Biochemist: Which surface does this nanobody cover on its target, a family I36 peptidase inhibitor from Streptosporangiaceae?

The target sequence is: MLAKITTALAVAASLALTPVAAHATATTATAKPNLRACYDGKCKLTLTKSVSFRVSSRFGITRLAIAFNSSTVKVRGTGAYVSSQAVLGRGSTGSVNGIGVRILSLSGSKAVLRLSPVR

The starting nanobody is: QLQLQESGPGLVKPSETLSLTCTVSGGSIILDSYAWGWIRQPPGKGLEWIGHIYYDGNPNYNPSLENRVTISVDTSKNQFSLKLSSVTAADTAVYYCARFGQTFNFRPVMIVRGQGTLVTVSS

Predicted starting complex, target first:
């Protein structure tokens, strides 16, 4: 039973460092993200589409899902009795069940995120 | 190309267990971001989601069926399966196996499916 549906924590941090991916040549970056490296909540992800992967049950959830559009990253953690979600705007940081998520860059086609345990 | 093919008996007696296997070719079932699962369409009715599972576990089932449904993965055979216990005539349907992604709002969406197999529950 999922008793709690969402805890949305969006921290609007700075920084419009680079919105512009307009002139990228098709060189690299389409490699599959290393989702297994995120099991302990500590990894860097470059995403071109939504993903879902297992995380350690020590966080109180067993799976994390991440989706994004040009302005927003959604992160949902699920487990046997919990469902939590954070909705993050460009340049912000938030967390789900003790897994911190920082948006390093975001566009309509690509999200670069840093995950780390909140401690 | 990724292809999904259902197999299993087309006729099942009432009270028995419906058992289907989906064989995946042209791609691997070992994918983190996709779920594998089953839908069905009873005669003259719309599609009904049965459930899905990720290759490493973590199933999700339609609440109306969850007491009777088991979905399993055999990664060594690149297959996943459905067992639906205690069937009745109401379980007569075309059964499809499918690969599911998810929308921006985390709702499952069928992105590839098999051709379907009719399973009739009858004495």

Structural biologist: Mostly strands, where small side chains lie among lysines and arginines. Every structure and effect on binding here comes from prediction, not measurement. Numbering runs sequentially along each chain, without an antibody scheme.

The nanobody's CDR1 loop meets target L35 and the stretch from K49 to S52, while CDR2 covers S52, R54 and R63. In CDR3, F104 and F106 rest on target residues between A65 and R76.

Biochemist: What happens in the first step, Y54R with F106Y?

Structural biologist: A large predicted loss. Binder Y54 originally lies against target S52 and R63, and F106 against the patch around A67 and V75. The variant cannot be placed reliably, and neither mutation can be singled out.

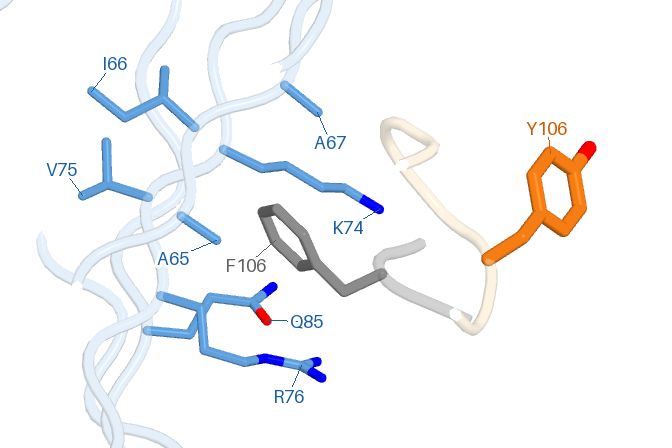
F106Y overlaid on the earlier pose near target A65, A67, K74 and R76, with the old side chain gray, the new orange and target residues blue. Dashes in these pictures mark polar contacts in a single prediction; the discussion ignores those that don't recur across predictions.

Biochemist: And S33W?

Structural biologist: That also brings a large predicted loss. Binder S33 touches target V51 and hydrogen-bonds to the S52 backbone. Tryptophan leaves no dependable pose, perhaps because its rings need too much room.

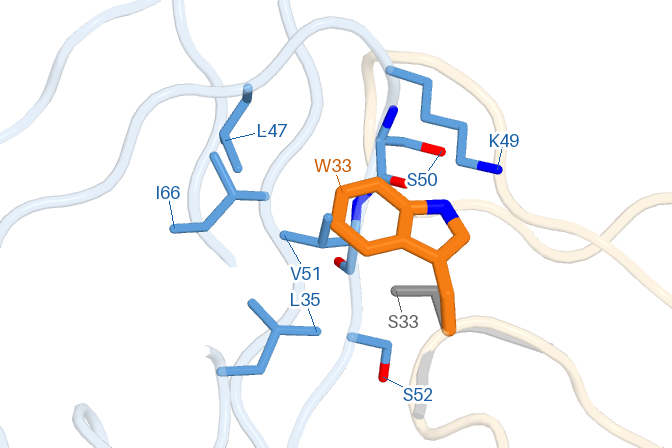
S33W overlaid on the earlier pose, near target L35, K49, V51 and S52.

Biochemist: How about N58D with Q102L?

Structural biologist: A predicted gain, so this becomes the parent sequence. Binder N58 only grazes target R63, whereas D58 settles against it in a salt bridge. Position 102 goes from glancing contacts to a backbone hydrogen bond with target S50. As the pose shifts, binder Y34 leans onto target K49 and binder D32 loses its backbone bond to R63. Charge pairing plausibly helps, but either mutation could be responsible.

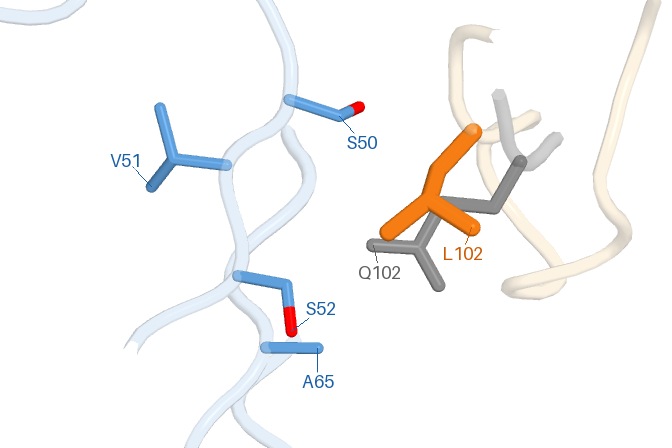
Q102L beside target S50, V51, S52 and A65.

Biochemist: What does Y55E do?

Structural biologist: It gives a predicted gain and is kept. The tyrosine rests on target R36, while glutamate has no stable partner. The nanobody repositions, adding a backbone hydrogen bond from its S33 to target K49 and bringing its D58 against target R54, so the benefit may be indirect.

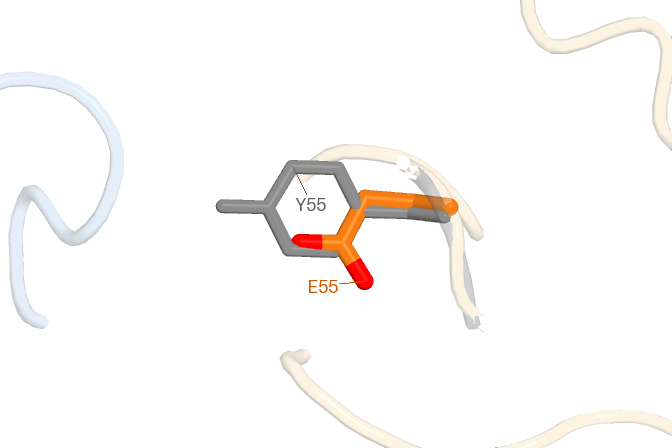
Y55E, with the old binder overlaid on the new pose.

Biochemist: And N105Y, in CDR3?

Structural biologist: The prediction is a loss. Asparagine hydrogen-bonds to target K74, but tyrosine merely brushes it in a shifted pose. The short amide probably suits that distance better.

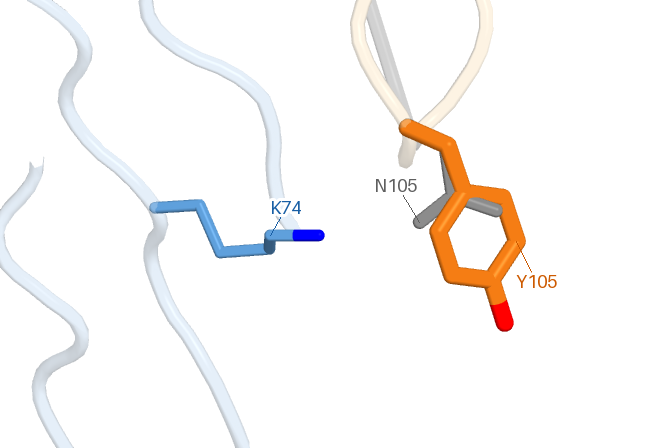
N105Y beside target K74.

Biochemist: What comes of P108D?

Structural biologist: A predicted gain, carried forward. Neither residue holds a steady target contact, and the pose moves binder D58 off target R54, so the contacts offer no explanation. Replacing proline might let the loop relax.

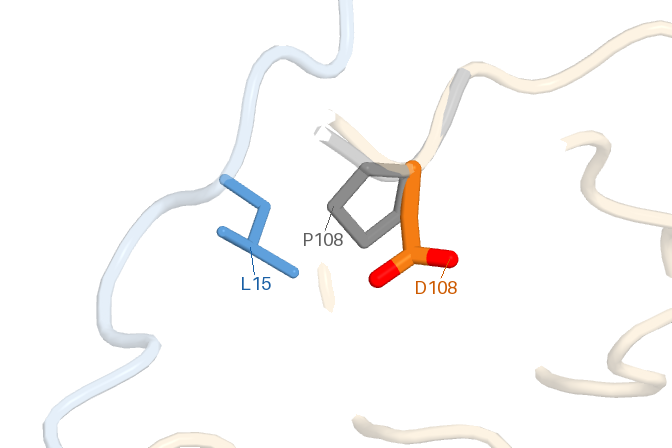
P108D near target L15, with the old binder overlaid on the new pose.

Biochemist: How does I111D fare?

Structural biologist: Predicted binding is essentially unchanged, so the parent sequence stays. Isoleucine has no lasting contact, and aspartate just skims target V20. Binder F104 adds a backbone hydrogen bond to target K74 without evident benefit.

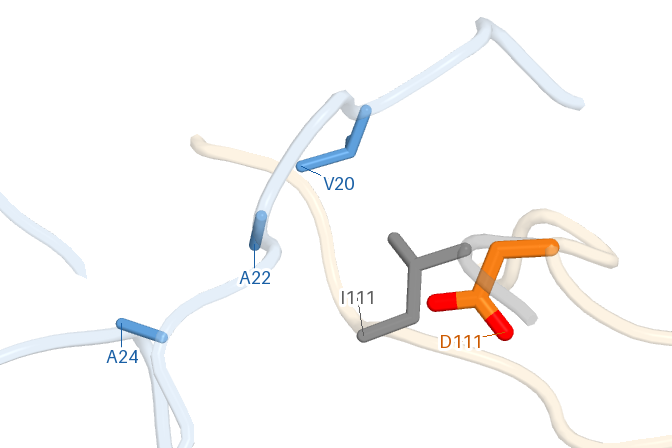
I111D near target V20, A22 and A24.

Biochemist: What about Y54P together with M110F?

Structural biologist: The pair produces a large predicted loss, with no trustworthy pose. Binder M110 has no steady contact to lose, whereas proline removes the ring lying on target S52 and R63 and may distort CDR2. That makes Y54P suspect, though this step does not isolate it.

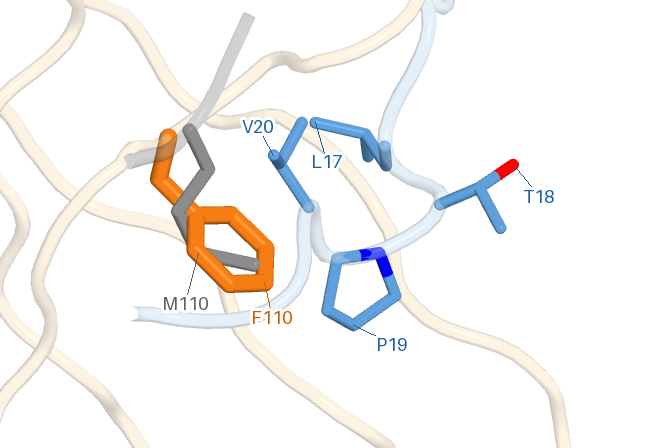
M110F overlaid on the earlier pose, near target L17, T18, P19 and V20.

Biochemist: And L31S, in CDR1?

Structural biologist: The predicted loss is large. Both side chains only graze target K32, but binder S33 loses its backbone bond to target K49. Leucine may hold CDR1 in a shape that permits that bond.

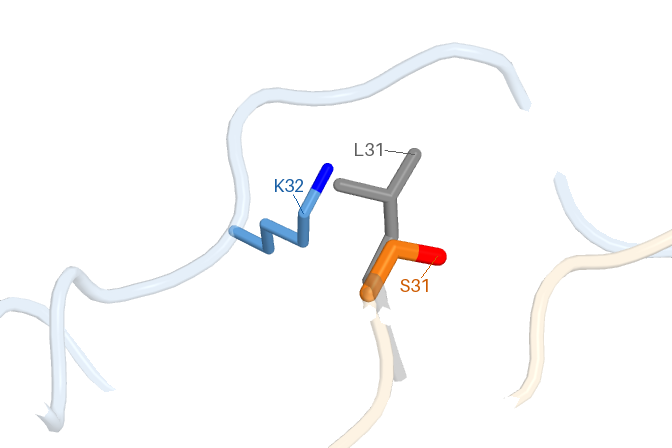
L31S beside target K32.

Biochemist: Suppose T103D and I111D come together?

Structural biologist: They yield a predicted gain, and both join the parent sequence. Position 103 brushes target S50 and A67 before and after, and 111 has no stable partner, so contacts don't account for it. Since I111D alone is neutral, T103D or the combination seems responsible, possibly through attraction to this basic surface.

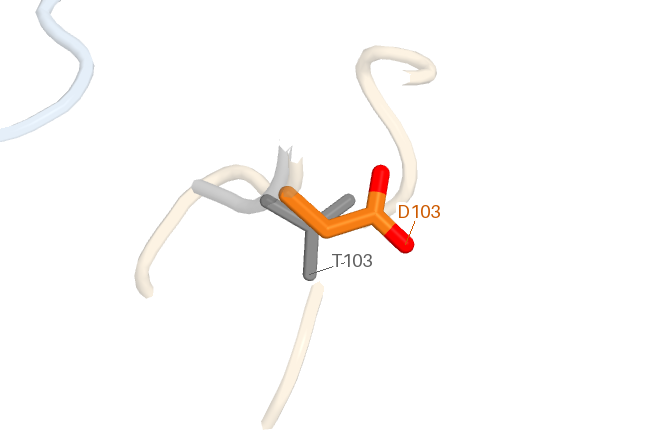
T103D, with no target residue close enough to draw.

Biochemist: What if E55Y restores the tyrosine?

Structural biologist: A loss is predicted. Unlike glutamate, tyrosine hydrogen-bonds to target R36, but the pose shifts and the backbone bond between binder S33 and target K49 disappears. Engaging R36 may pull the nanobody from a more favorable position.

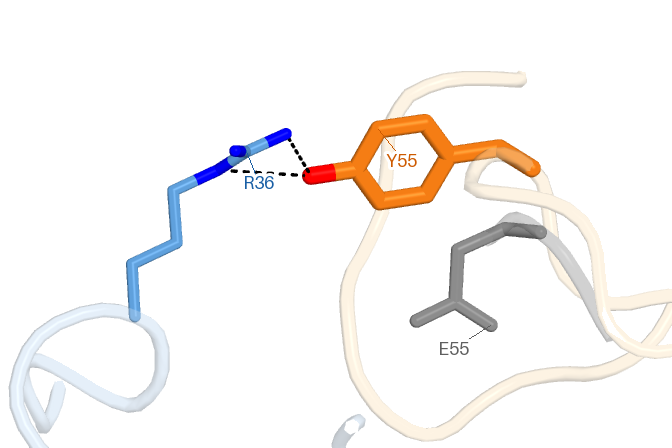
E55Y beside target R36.

Biochemist: How does L31S behave in this parent sequence?

Structural biologist: Again there is a predicted loss. The light touch on target K32 goes, as does binder S33's bond to K49. A new salt bridge from binder D56 to target R54 apparently cannot compensate.

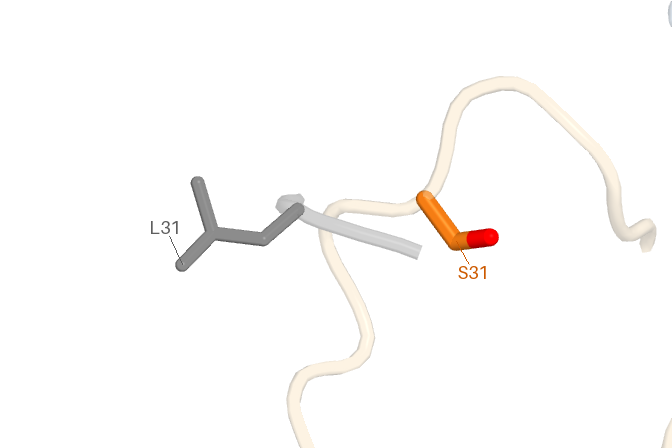
L31S, with the old binder overlaid on the new pose.

Biochemist: And putting proline back with D108P?

Structural biologist: That step is a predicted loss. Neither residue engages the target, yet binder D58 loses its packing and salt bridge with target R63, which pairs with binder E55 instead. Position 108 seems to act from a distance.

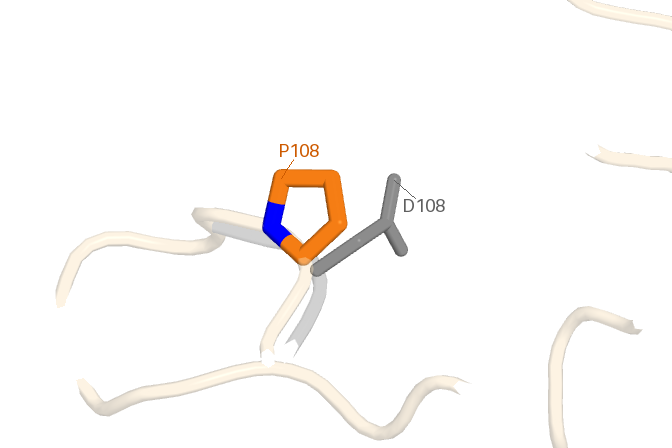
D108P, with no target residue close enough to draw.

Biochemist: What do L31S and D108P do in combination?

Structural biologist: They cause a large predicted loss. Neither new residue has a steady contact, and binder S33 again loses its bond to target K49. This fits each mutation being unfavorable alone.

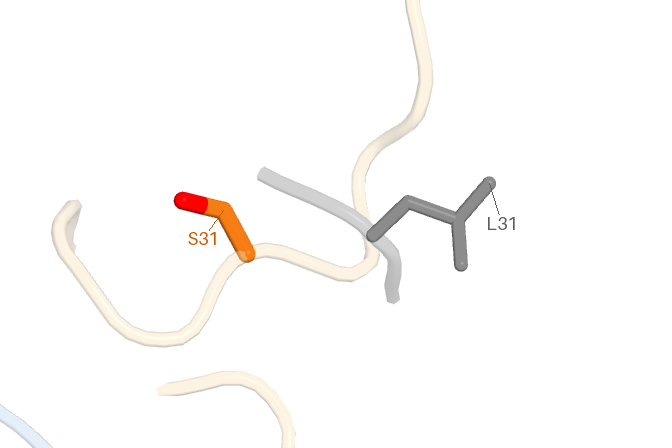
L31S in the paired variant, with the old binder overlaid on the new pose.

Biochemist: What about S33N?

Structural biologist: A predicted gain, and it is kept. Asparagine retains serine's contacts with target V51 and K49, while also reaching L35 and hydrogen-bonding to the S52 backbone. In the adjusted pose, binder D56 bonds to the backbone of target R54, and binder D58 lies against that arginine. A slightly longer polar side chain seems to fit where tryptophan does not.

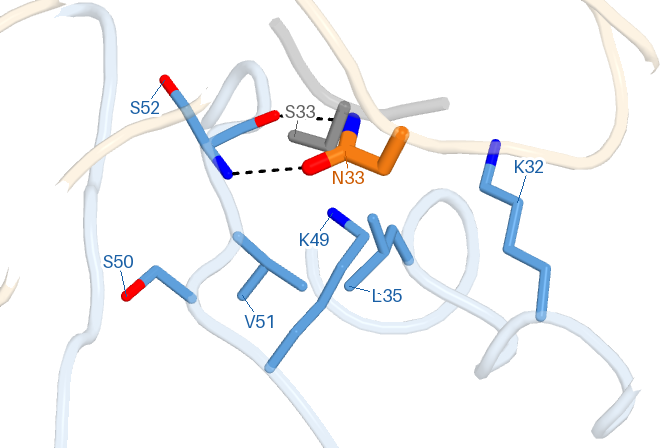
S33N among target L35, K49, V51 and S52.

Biochemist: And Y54F?

Structural biologist: No appreciable change is predicted, so tyrosine stays. Either ring sits on target S52 and R63, suggesting that the hydroxyl is dispensable. Elsewhere, binder D32 gains a backbone bond to target K49. At target R54, binder D56 rearranges its hydrogen bonding and adds a salt bridge, while D58 loses its packing.

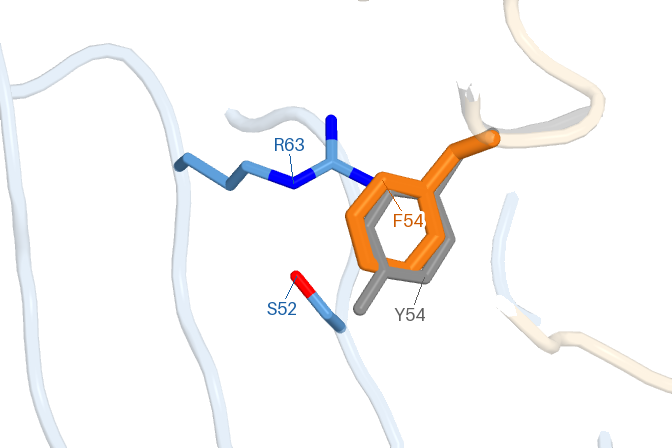
Y54F beside target S52 and R63.

Biochemist: Which variant ranks highest overall?

Structural biologist: The one carrying S33N, Y55E, N58D, Q102L, T103D, P108D and I111D. It shows a large predicted gain over the start, with a confidently modelled interface.

Its sequence is: QLQLQESGPGLVKPSETLSLTCTVSGGSIILDNYAWGWIRQPPGKGLEWIGHIYEDGDPNYNPSLENRVTISVDTSKNQFSLKLSSVTAADTAVYYCARFGLDFNFRDVMDVRGQGTLVTVSS

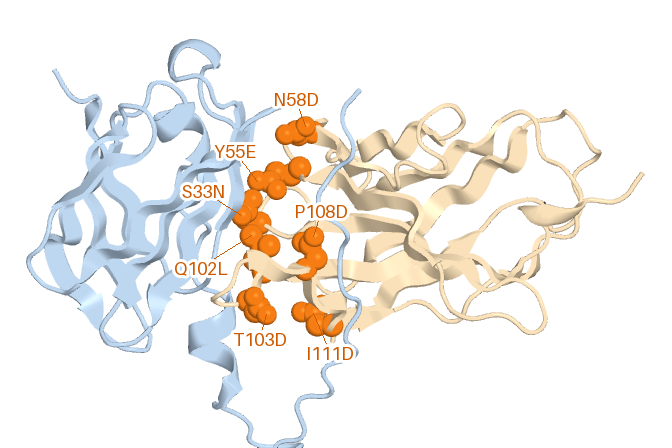
The final complex, with the target pale blue, the binder pale orange and side chains that differ from the start as orange spheres.

Biochemist: So what does this target want from a binder?

Structural biologist: The predictions favor a compact polar residue at binder position 33, preferably asparagine, against target L35 and the K49 to S52 stretch. In CDR2 they favor an aromatic ring at 54, with aspartates at 56 and 58 facing target R54 and R63. In CDR3, F104 and F106 cover the strands, though neither is varied alone, and N105 bonds to target K74.

They also favor binder L31, E55 and D108, despite little direct contact. The things to avoid are great bulk at 33, serine at 31, tyrosine at 55 or 105, proline at 108 and, less certainly, losing the ring at 54.